Tuning a nanobody against a RinA family phage transcriptional activator

The target is a phage transcriptional activator of the RinA family, or possibly one domain of it: MAETAEQYFKCYYSGKWEHDLAWRIHDLKYSHSTQDENVGGGRVKNVNTTLNSTIANIAAVEDDKIVRELRHKIETVKNYELSLDDYHVNLLKLRYAKKRHTWINDSNRLYKSVRQCQSDLKAIKDDFTQSVLFQPVENSTP

The starting binder is a nanobody, numbered sequentially like the target: QVQLVESGGGLVQAGGSLRLSCAASGSISDFRTVGWYRQAPGKQRELVAAIRSDGRINYADSVKGRFTLSRDNAKNTVYLQMNSLKPEDTAVYYCNVRGNGSYWGQGTQVTVSS

Predicted structure:
């Protein structure tokens, strides 16, 4: 199931995706590996074997589909955010924070009516959906 | 309601420069943001640079210091000066304006060879 604009903003601004990414990287880097493959080896030889195992774990992080997908999703919202003015960024941060807020509380902090804030949030979600989530992919290279 | 026409793309060697132009059929000063996006093959479209309604300009980290976004409100035109081009800058570049709606040009190809 493809994520909606709502899910992108919720998972990004709550910190869920950053947290999931950090846990996945940690799990891939520090899982059991072939670092123990030479139990009887000398200490000097184990330095080279340990380095190769560490390099392999780092490469596994960079190739991991979950890591790539989470990084992509996080960067997608960060990049979109660069196109917004401060009001719209603050609206997203307030509405999608992990802590629950009322519309009255959020609209007061933004110095706008509840109705205006709700309308603006809908417009941002529609814009993100059209501009980012459903954009055509260029399929040719000269 | 607004038409955008990009121009200025082409083939250039790494280290070279190009200047992209985007002519709008309406006033661009009325939009919340005005800027440029790009899409490389197999990648999602990404912001390159945008002028916000308060006049501040945001750049993607990958182009900061090399690209300069500007506009000429009298000509309803947005420019992207691209210097020190790299092969990873190869993409279709799209002009975009946002306000009550979002409007896109059809794009101009930029190809940077090594």
């Amino acid at each position: 199931m493809a994520e909606t604009a709502e899910q992108y903003f919720k998972c990004y601004y709550s910190g869920k995706w950053e947290h999931d990414l950090a846990w996945r990287i940690h799990d891939l880097k520090y899982s059991h590996s072939t670092q123990d493959e030479n139990v009887g080896g000398g200490r000097v030889k184990n330095v080279n074997t340990t380095l190769n195992s560490t390099i392999a774990n780092i490469a596994a992080v960079e190739d991991d589909k979950i890591v790539r997908e989470l990084r992509h999703k996080i960067e997608t919202v960060k990049n979109y955010e660069l196109s917004l003015d401060d009001y719209h960024v603050n609206l997203l941060k307030l509405r999608y924070a992990k802590k629950r807020h009322t519309w009255i509380n959020d609209s007061n902090r933004l110095y706008k009516s509840v109705r205006q804030c709700q309308s603006d949030l809908k417009a941002i979600k529609d814009d993100f959906t059209q501009s980012v989530l459903f954009q055509p992919v260029e399929n040719s290279t000269p | 309601q607004v038409q955008l026409v990009e121009s200025g793309g082409g083939l250039v060697q790494a280290g070279g420069s190009l200047r992209l132009s985007c002519a709008a059929s309406g006033s661009i000063s009325d939009f919340r943001t005005v800027g440029w996006y790009r899409q490389a093959p197999g990648k999602q479209r990404e912001l390159v640079a945008a002028i916000r309604s308060d006049g501040r300009i945001n750049y993607a980290d990958s182009v900061k210091g090399r690209f300069t976004l500007s506009r000429d409100n009298a000509k309803n035109t947005v420019y992207l000066q691209m210097n020190s081009l790299k092969p990873e800058d190869t993409a279709v570049y799209y002009c975009n304006v946002r306000g009550n709606g979002s409007y896109w040009g059809q794009g101009t190809q930029v190809t940077v060879s090594s």

All structures and binding outcomes here are computed predictions, and none comes from an experiment.

The first step, A50K, replaces the binder's Ala50, a CDR2 residue that only grazes the target's Leu82 and Ser83. Is it expected to increase affinity? No, a large decrease is expected. The variant has no reliable modelled pose, probably because a long, charged lysine cannot fit where a methyl group sat. The starting design remains the best design so far.

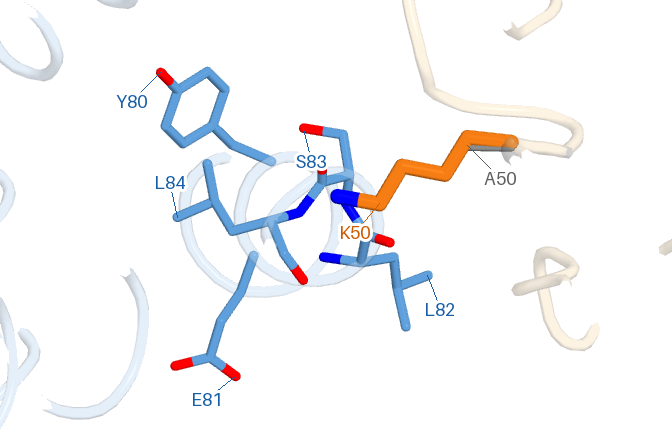
A50K laid onto the earlier pose near target residues Tyr80 to Leu84, with the old side chain gray, the new one orange and the target's residues blue. These views use one predicted model apiece and draw its polar contacts as dashes; the text goes by what most predictions agree on, which may be fewer bonds.

In the binder's CDR3, Ser102 lightly brushes the target's Asp127 and Ser131. How should S102F bind relative to the best design so far? It is likely impaired. The phenylalanine rests against Asp127, and covering a carboxylate with a greasy ring may cost it water without offering a hydrogen bond in return. Ser102 stays.

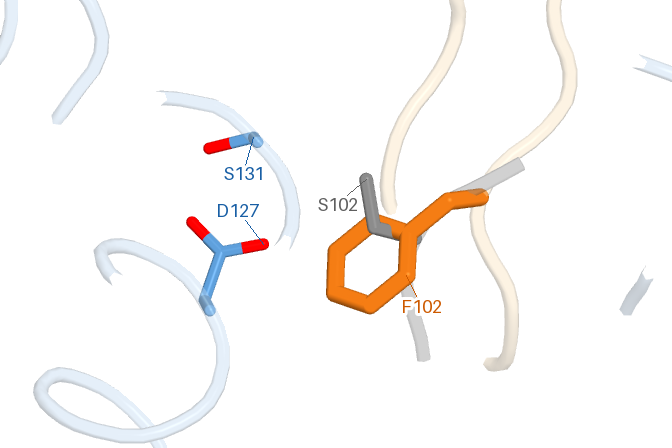
S102F with the target's Asp127 and Ser131.

R56Y+Y59W changes CDR2, where the binder's Arg56 forms a salt bridge with the target's Asp86 and Tyr59 just reaches the target's Leu82. Is the predicted result a gain, a loss or neutral? A large loss, with no dependable pose, so neither mutation is kept. Tyrosine cannot supply arginine's charge and tryptophan adds bulk, but this step cannot separate the two effects.

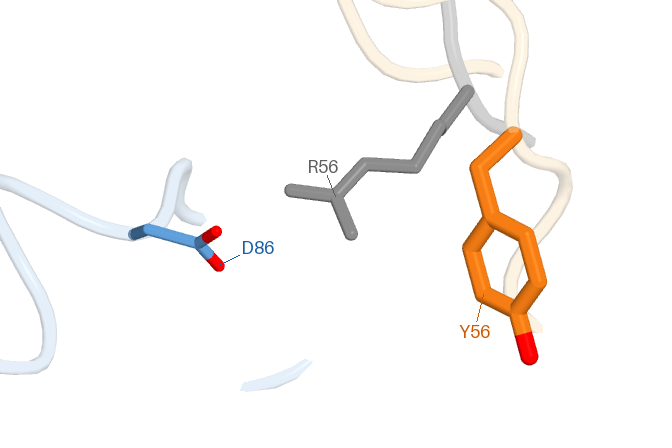
R56Y with the target's Asp86.

The binder's Asn58, also in CDR2, lies against the target's Leu82 and hydrogen-bonds to its backbone. If N58V were built, would it beat the best design so far? Probably not; it is predicted to fall short, and its placement is uncertain. Valine cannot make that hydrogen bond, and its branch close to the main chain may fit poorly. It is set aside.

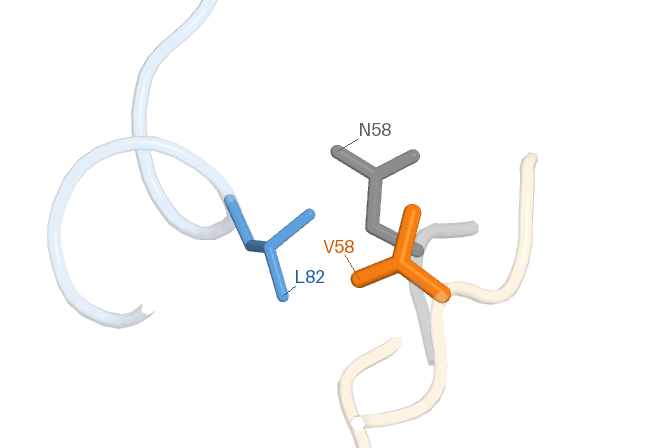
N58V with the target's Leu82.

N58A trims the same asparagine, with its hydrogen bond to Leu82, down to a methyl group. Does predicted binding go up, down or stay flat? Flat. Ala58 still touches Leu82, but the pose shifts. The binder's Arg52 gains contact with the target's Ser83 and loses its salt bridge to Asp86, while the binder's Arg32 leaves His88 and its Arg98 no longer nestles against Asp127. The hydrogen bond thus seems dispensable if the replacement is small, which suggests that valine's trouble is shape. With nothing gained, Asn58 stays.

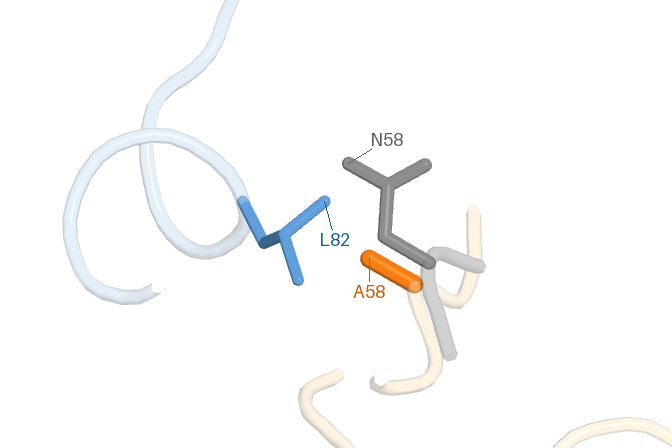
N58A with the target's Leu82.

R56H+Y59R returns to the binder's Arg56, paired with the target's Asp86, and Tyr59, at the fringe of Leu82. Could you say whether modelled affinity improves? No, it drops steeply, and no convincing pose emerges. Histidine is shorter than arginine and mostly uncharged, so the salt bridge is probably lost, though replacing the ring at 59 could be just as harmful. Both mutations are discarded.

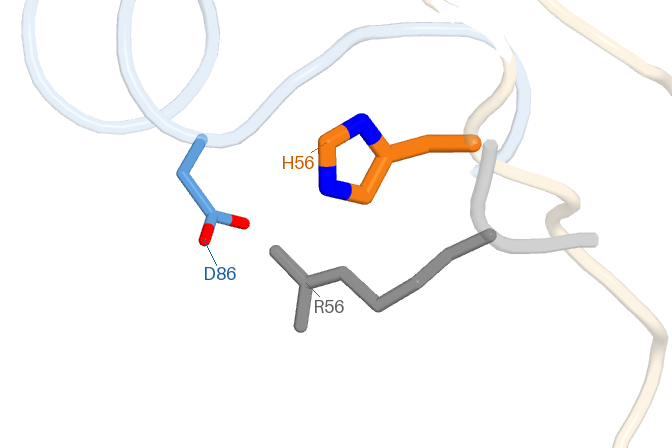
R56H with the target's Asp86.

N58I puts a larger hydrophobic side chain in place of the binder's Asn58, which touches Leu82 and bonds to its backbone. Is an increase in affinity expected? No, a large decrease is, and the complex cannot be modelled with confidence. Alanine, valine and isoleucine fare progressively worse, which points to limited room even beside a target leucine. Asn58 is retained.

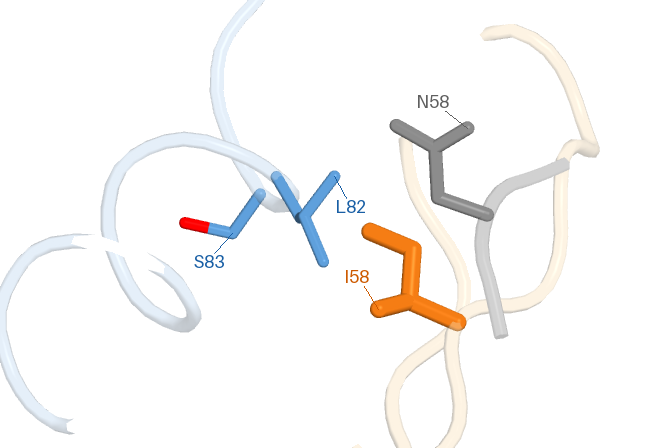
N58I with the target's Leu82 and Ser83.

A50L offers an uncharged replacement for the binder's Ala50, which faintly contacts the target's Leu82 and Ser83. What is the expected outcome against the best design so far? Binding is likely impaired, though less than with lysine, and the pose is again uncertain. Since both neutral and charged replacements do poorly, size is the likely common problem. Ala50 stays.

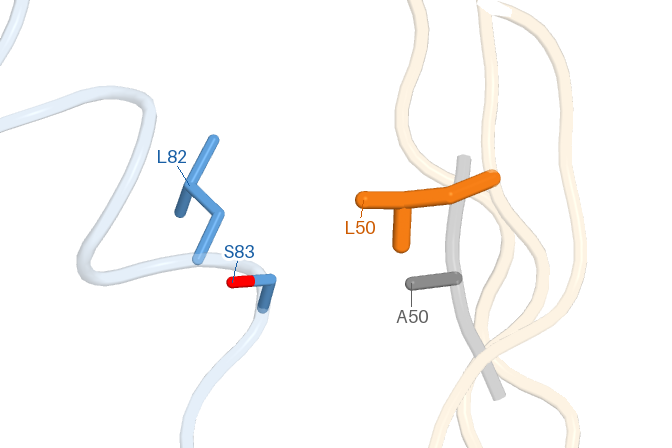
A50L with the target's Leu82 and Ser83.

T33S+Y103I alters the binder's Thr33 in CDR1, which skims the target's Ser83, and Tyr103 in CDR3, which has no lasting target contact. Would you predict gain, loss or neutral? The prediction is a gain. Ser33 hydrogen-bonds to the backbone of Ser83, and the binder's Ser102 now hydrogen-bonds to Asp127, while Ile103 makes no consistent contact. Removing a methyl may let the hydroxyl at 33 turn toward the target, or Ile103 may reposition its neighbor, so neither can be credited alone. Both are carried forward in the new best design so far.

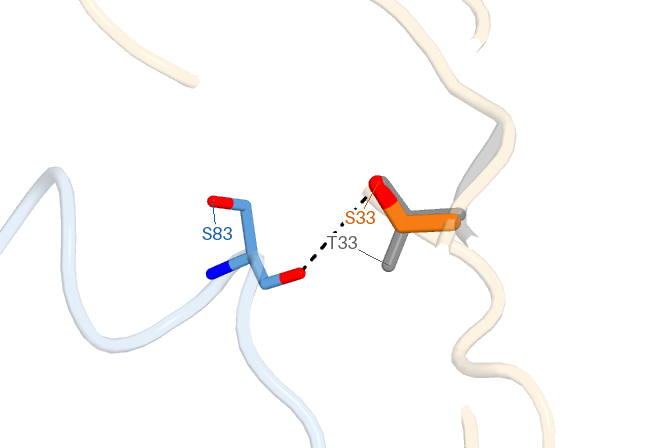
T33S with the target's Ser83.

N58Q keeps the amide with which the binder's Asn58 bonds to the backbone of Leu82, but lengthens the side chain by one carbon. Would this variant outdo the best design so far? Probably not; it is predicted to fall far short, with no trustworthy pose. Matching chemistry apparently cannot make up for extra length in a tight space, and the mutation is dropped.

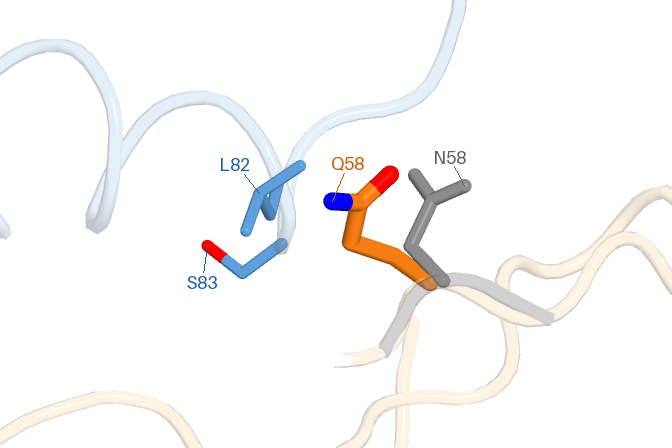
N58Q laid onto the earlier pose, with the target's Leu82 and Ser83.

S33R replaces the binder's Ser33, now hydrogen-bonded to the backbone of the target's Ser83. Is predicted binding up, down or flat? Up. Arg33 lies along Ser83, hydrogen-bonds to it and forms a salt bridge with Asp127. Elsewhere, the binder's Arg32 gains a hydrogen bond to His88 and its Arg45 one to the backbone of Gln130, while its Arg98 gives up the bond to Ser83. Arginine probably suits this spot because its length and positive charge let it link two target helices. This becomes the best design so far.

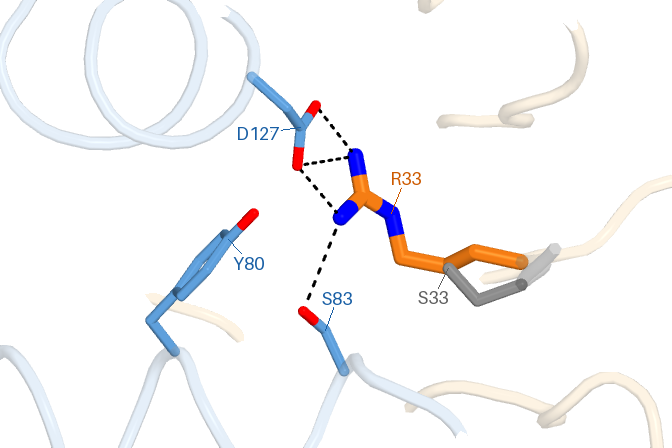
S33R with the target's Tyr80, Ser83 and Asp127.

Y59D changes only the binder's Tyr59, which has just a glancing contact with the target's Leu82. Can you tell whether computed affinity improves? No, it falls sharply, and the pose is unreliable, so Tyr59 stays. So slight a contact does not explain the result; the ring may support the nanobody's own structure. It also warns against blaming the earlier paired losses on Arg56 alone, since both replaced Tyr59.

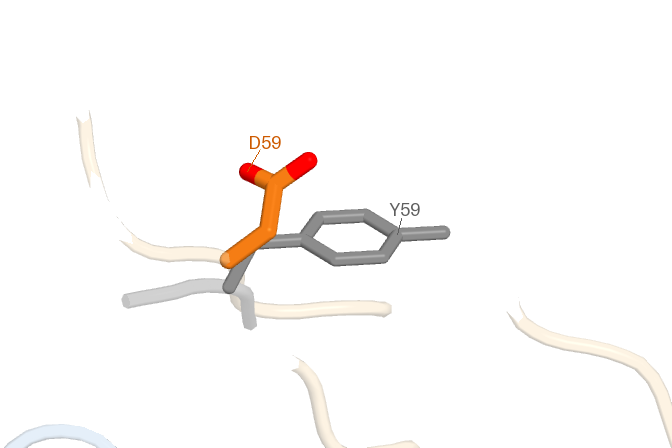
Y59D, with no target residue near enough to be drawn.

R52Y+N58L replaces the binder's Arg52, a CDR2 residue in a salt bridge with the target's Asp86, and Asn58, bonded to the backbone of Leu82. Is affinity expected to rise? No, a large fall is expected, without a credible pose. Leucine at 58 fits the pattern of crowding there, so the effect of tyrosine at 52 remains unknown. Neither is adopted.

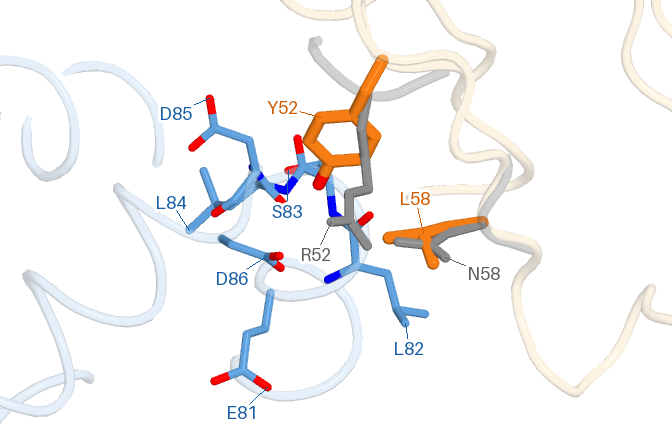
R52Y+N58L laid onto the earlier pose, with target residues Glu81 to Asp86.

R52K+N58W keeps a positive charge where the binder's Arg52 meets Asp86, and puts an indole ring where Asn58 meets Leu82. How is it expected to compare with the best design so far? It is likely much impaired, and no secure placement is found. Tryptophan's bulk at 58 could be enough to explain this, though lysine's share cannot be isolated. The pair is rejected.

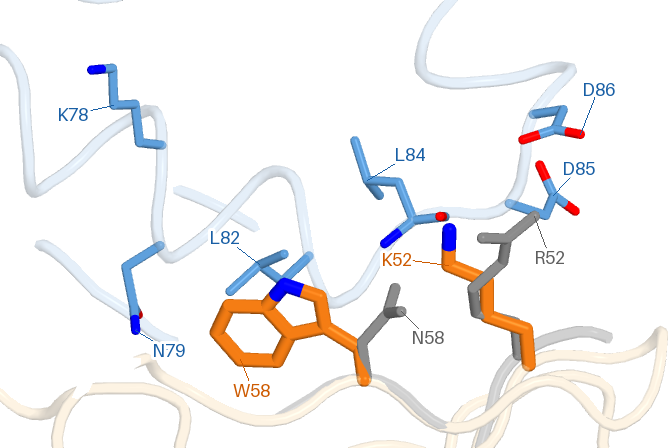
R52K+N58W laid onto the earlier pose, with target residues including Asn79, Leu82 and Asp86.

R33E reverses the charge of the binder's Arg33, which bonds to the target's Ser83 and pairs with Asp127. Gain, loss or neutral, as modelled? A large loss, leaving the pose in doubt. Glutamate would probably repel Asp127, consistent with neutral serine faring better and positive arginine better still. Arg33 stays.

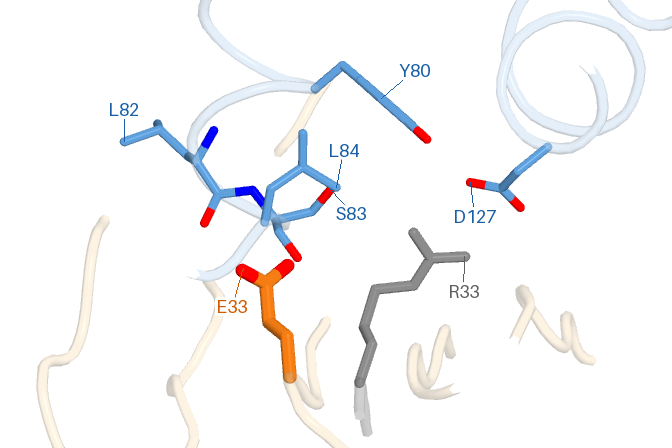
R33E with target residues including Ser83 and Asp127.

S102R puts a positive charge in place of the binder's Ser102, which now hydrogen-bonds to the target's Asp127. If built, would it surpass the best design so far? Probably not; it is predicted to bind less well. Arg102 does form a salt bridge with Asp127, rest against it and Ser131, and hydrogen-bond to Ser83. But the binder's Arg33 loses its own bond to Ser83, and its Arg32 lets go of His88. The newcomer seems to compete for a site that Arg33 and Arg98 already serve. As with phenylalanine, a large side chain does worse here, and Ser102 stays.

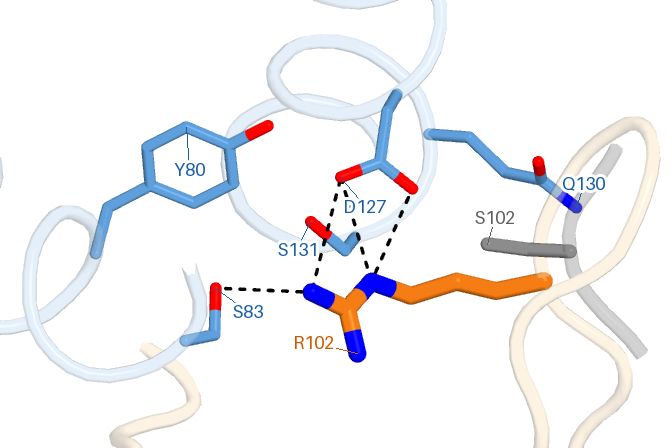
S102R with target residues including Ser83, Asp127 and Ser131.

R52L exchanges the binder's Arg52, with its salt bridge to the target's Asp86, for an uncharged side chain. Does computed binding move up, down or stay flat? Up. Leu52 settles against Ser83 and the binder's Tyr37 gains contact with Ser131, although its Arg32 loses the hydrogen bond to His88. The binder's Arg56 still pairs with Asp86, so Arg52's charge may have been redundant, and a compact hydrophobic group may seat better. The mutation is kept.

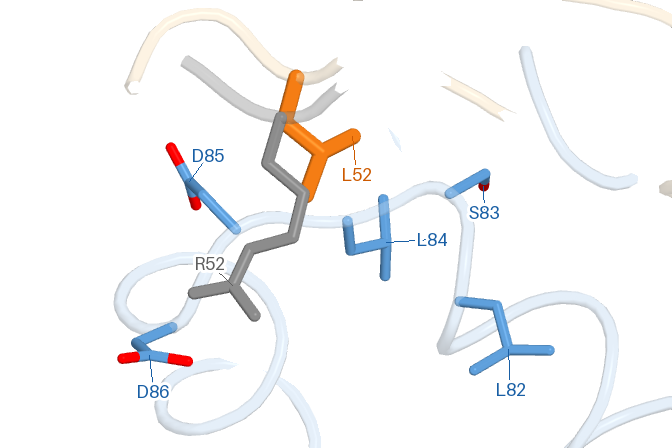
R52L with target residues Leu82 to Asp86.

The best design overall carries T33R+R52L+Y103I. It has a confidently modelled interface and is predicted to bind far better than the start: QVQLVESGGGLVQAGGSLRLSCAASGSISDFRRVGWYRQAPGKQRELVAAILSDGRINYADSVKGRFTLSRDNAKNTVYLQMNSLKPEDTAVYYCNVRGNGSIWGQGTQVTVSS

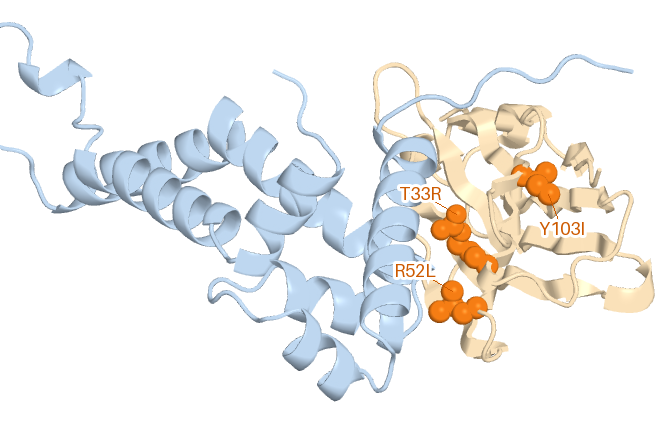
The final complex, with the target pale blue, the binder pale orange and the side chains that differ from the start as orange spheres.

The predictions favor a binder that fits closely around the target's Leu82 and Ser83 and meets the nearby aspartates with well-placed positive charge. Arginine at binder position 33 links Ser83 to Asp127, supported at Asp127 by Arg98 and a small, polar Ser102. Leucine at 52 covers Ser83, while Arg56 pairs with Asp86, although Arg56 is never changed alone. Position 50 favors alanine, position 58 asparagine or alanine, and position 59 its tyrosine.

The binder's framework, untested by these steps, carries much of the remaining modelled interface. Gln44 hydrogen-bonds to the target's Tyr8, His72 and Thr76, and Arg45 to the backbone of Gln130 and Ser131. Leu47 bonds through its backbone to Asn79 and lies against Leu82 and Ser83, while Tyr37 and Trp104 cover Ser131.

The predictions argue against bulk at binder positions 50 and 102, longer or branched hydrophobic side chains at 58, and negative charge at 33 or 59. They favor judging a salt bridge by its surroundings, since adding one at 102 lowers predicted binding and giving one up at 52 raises it.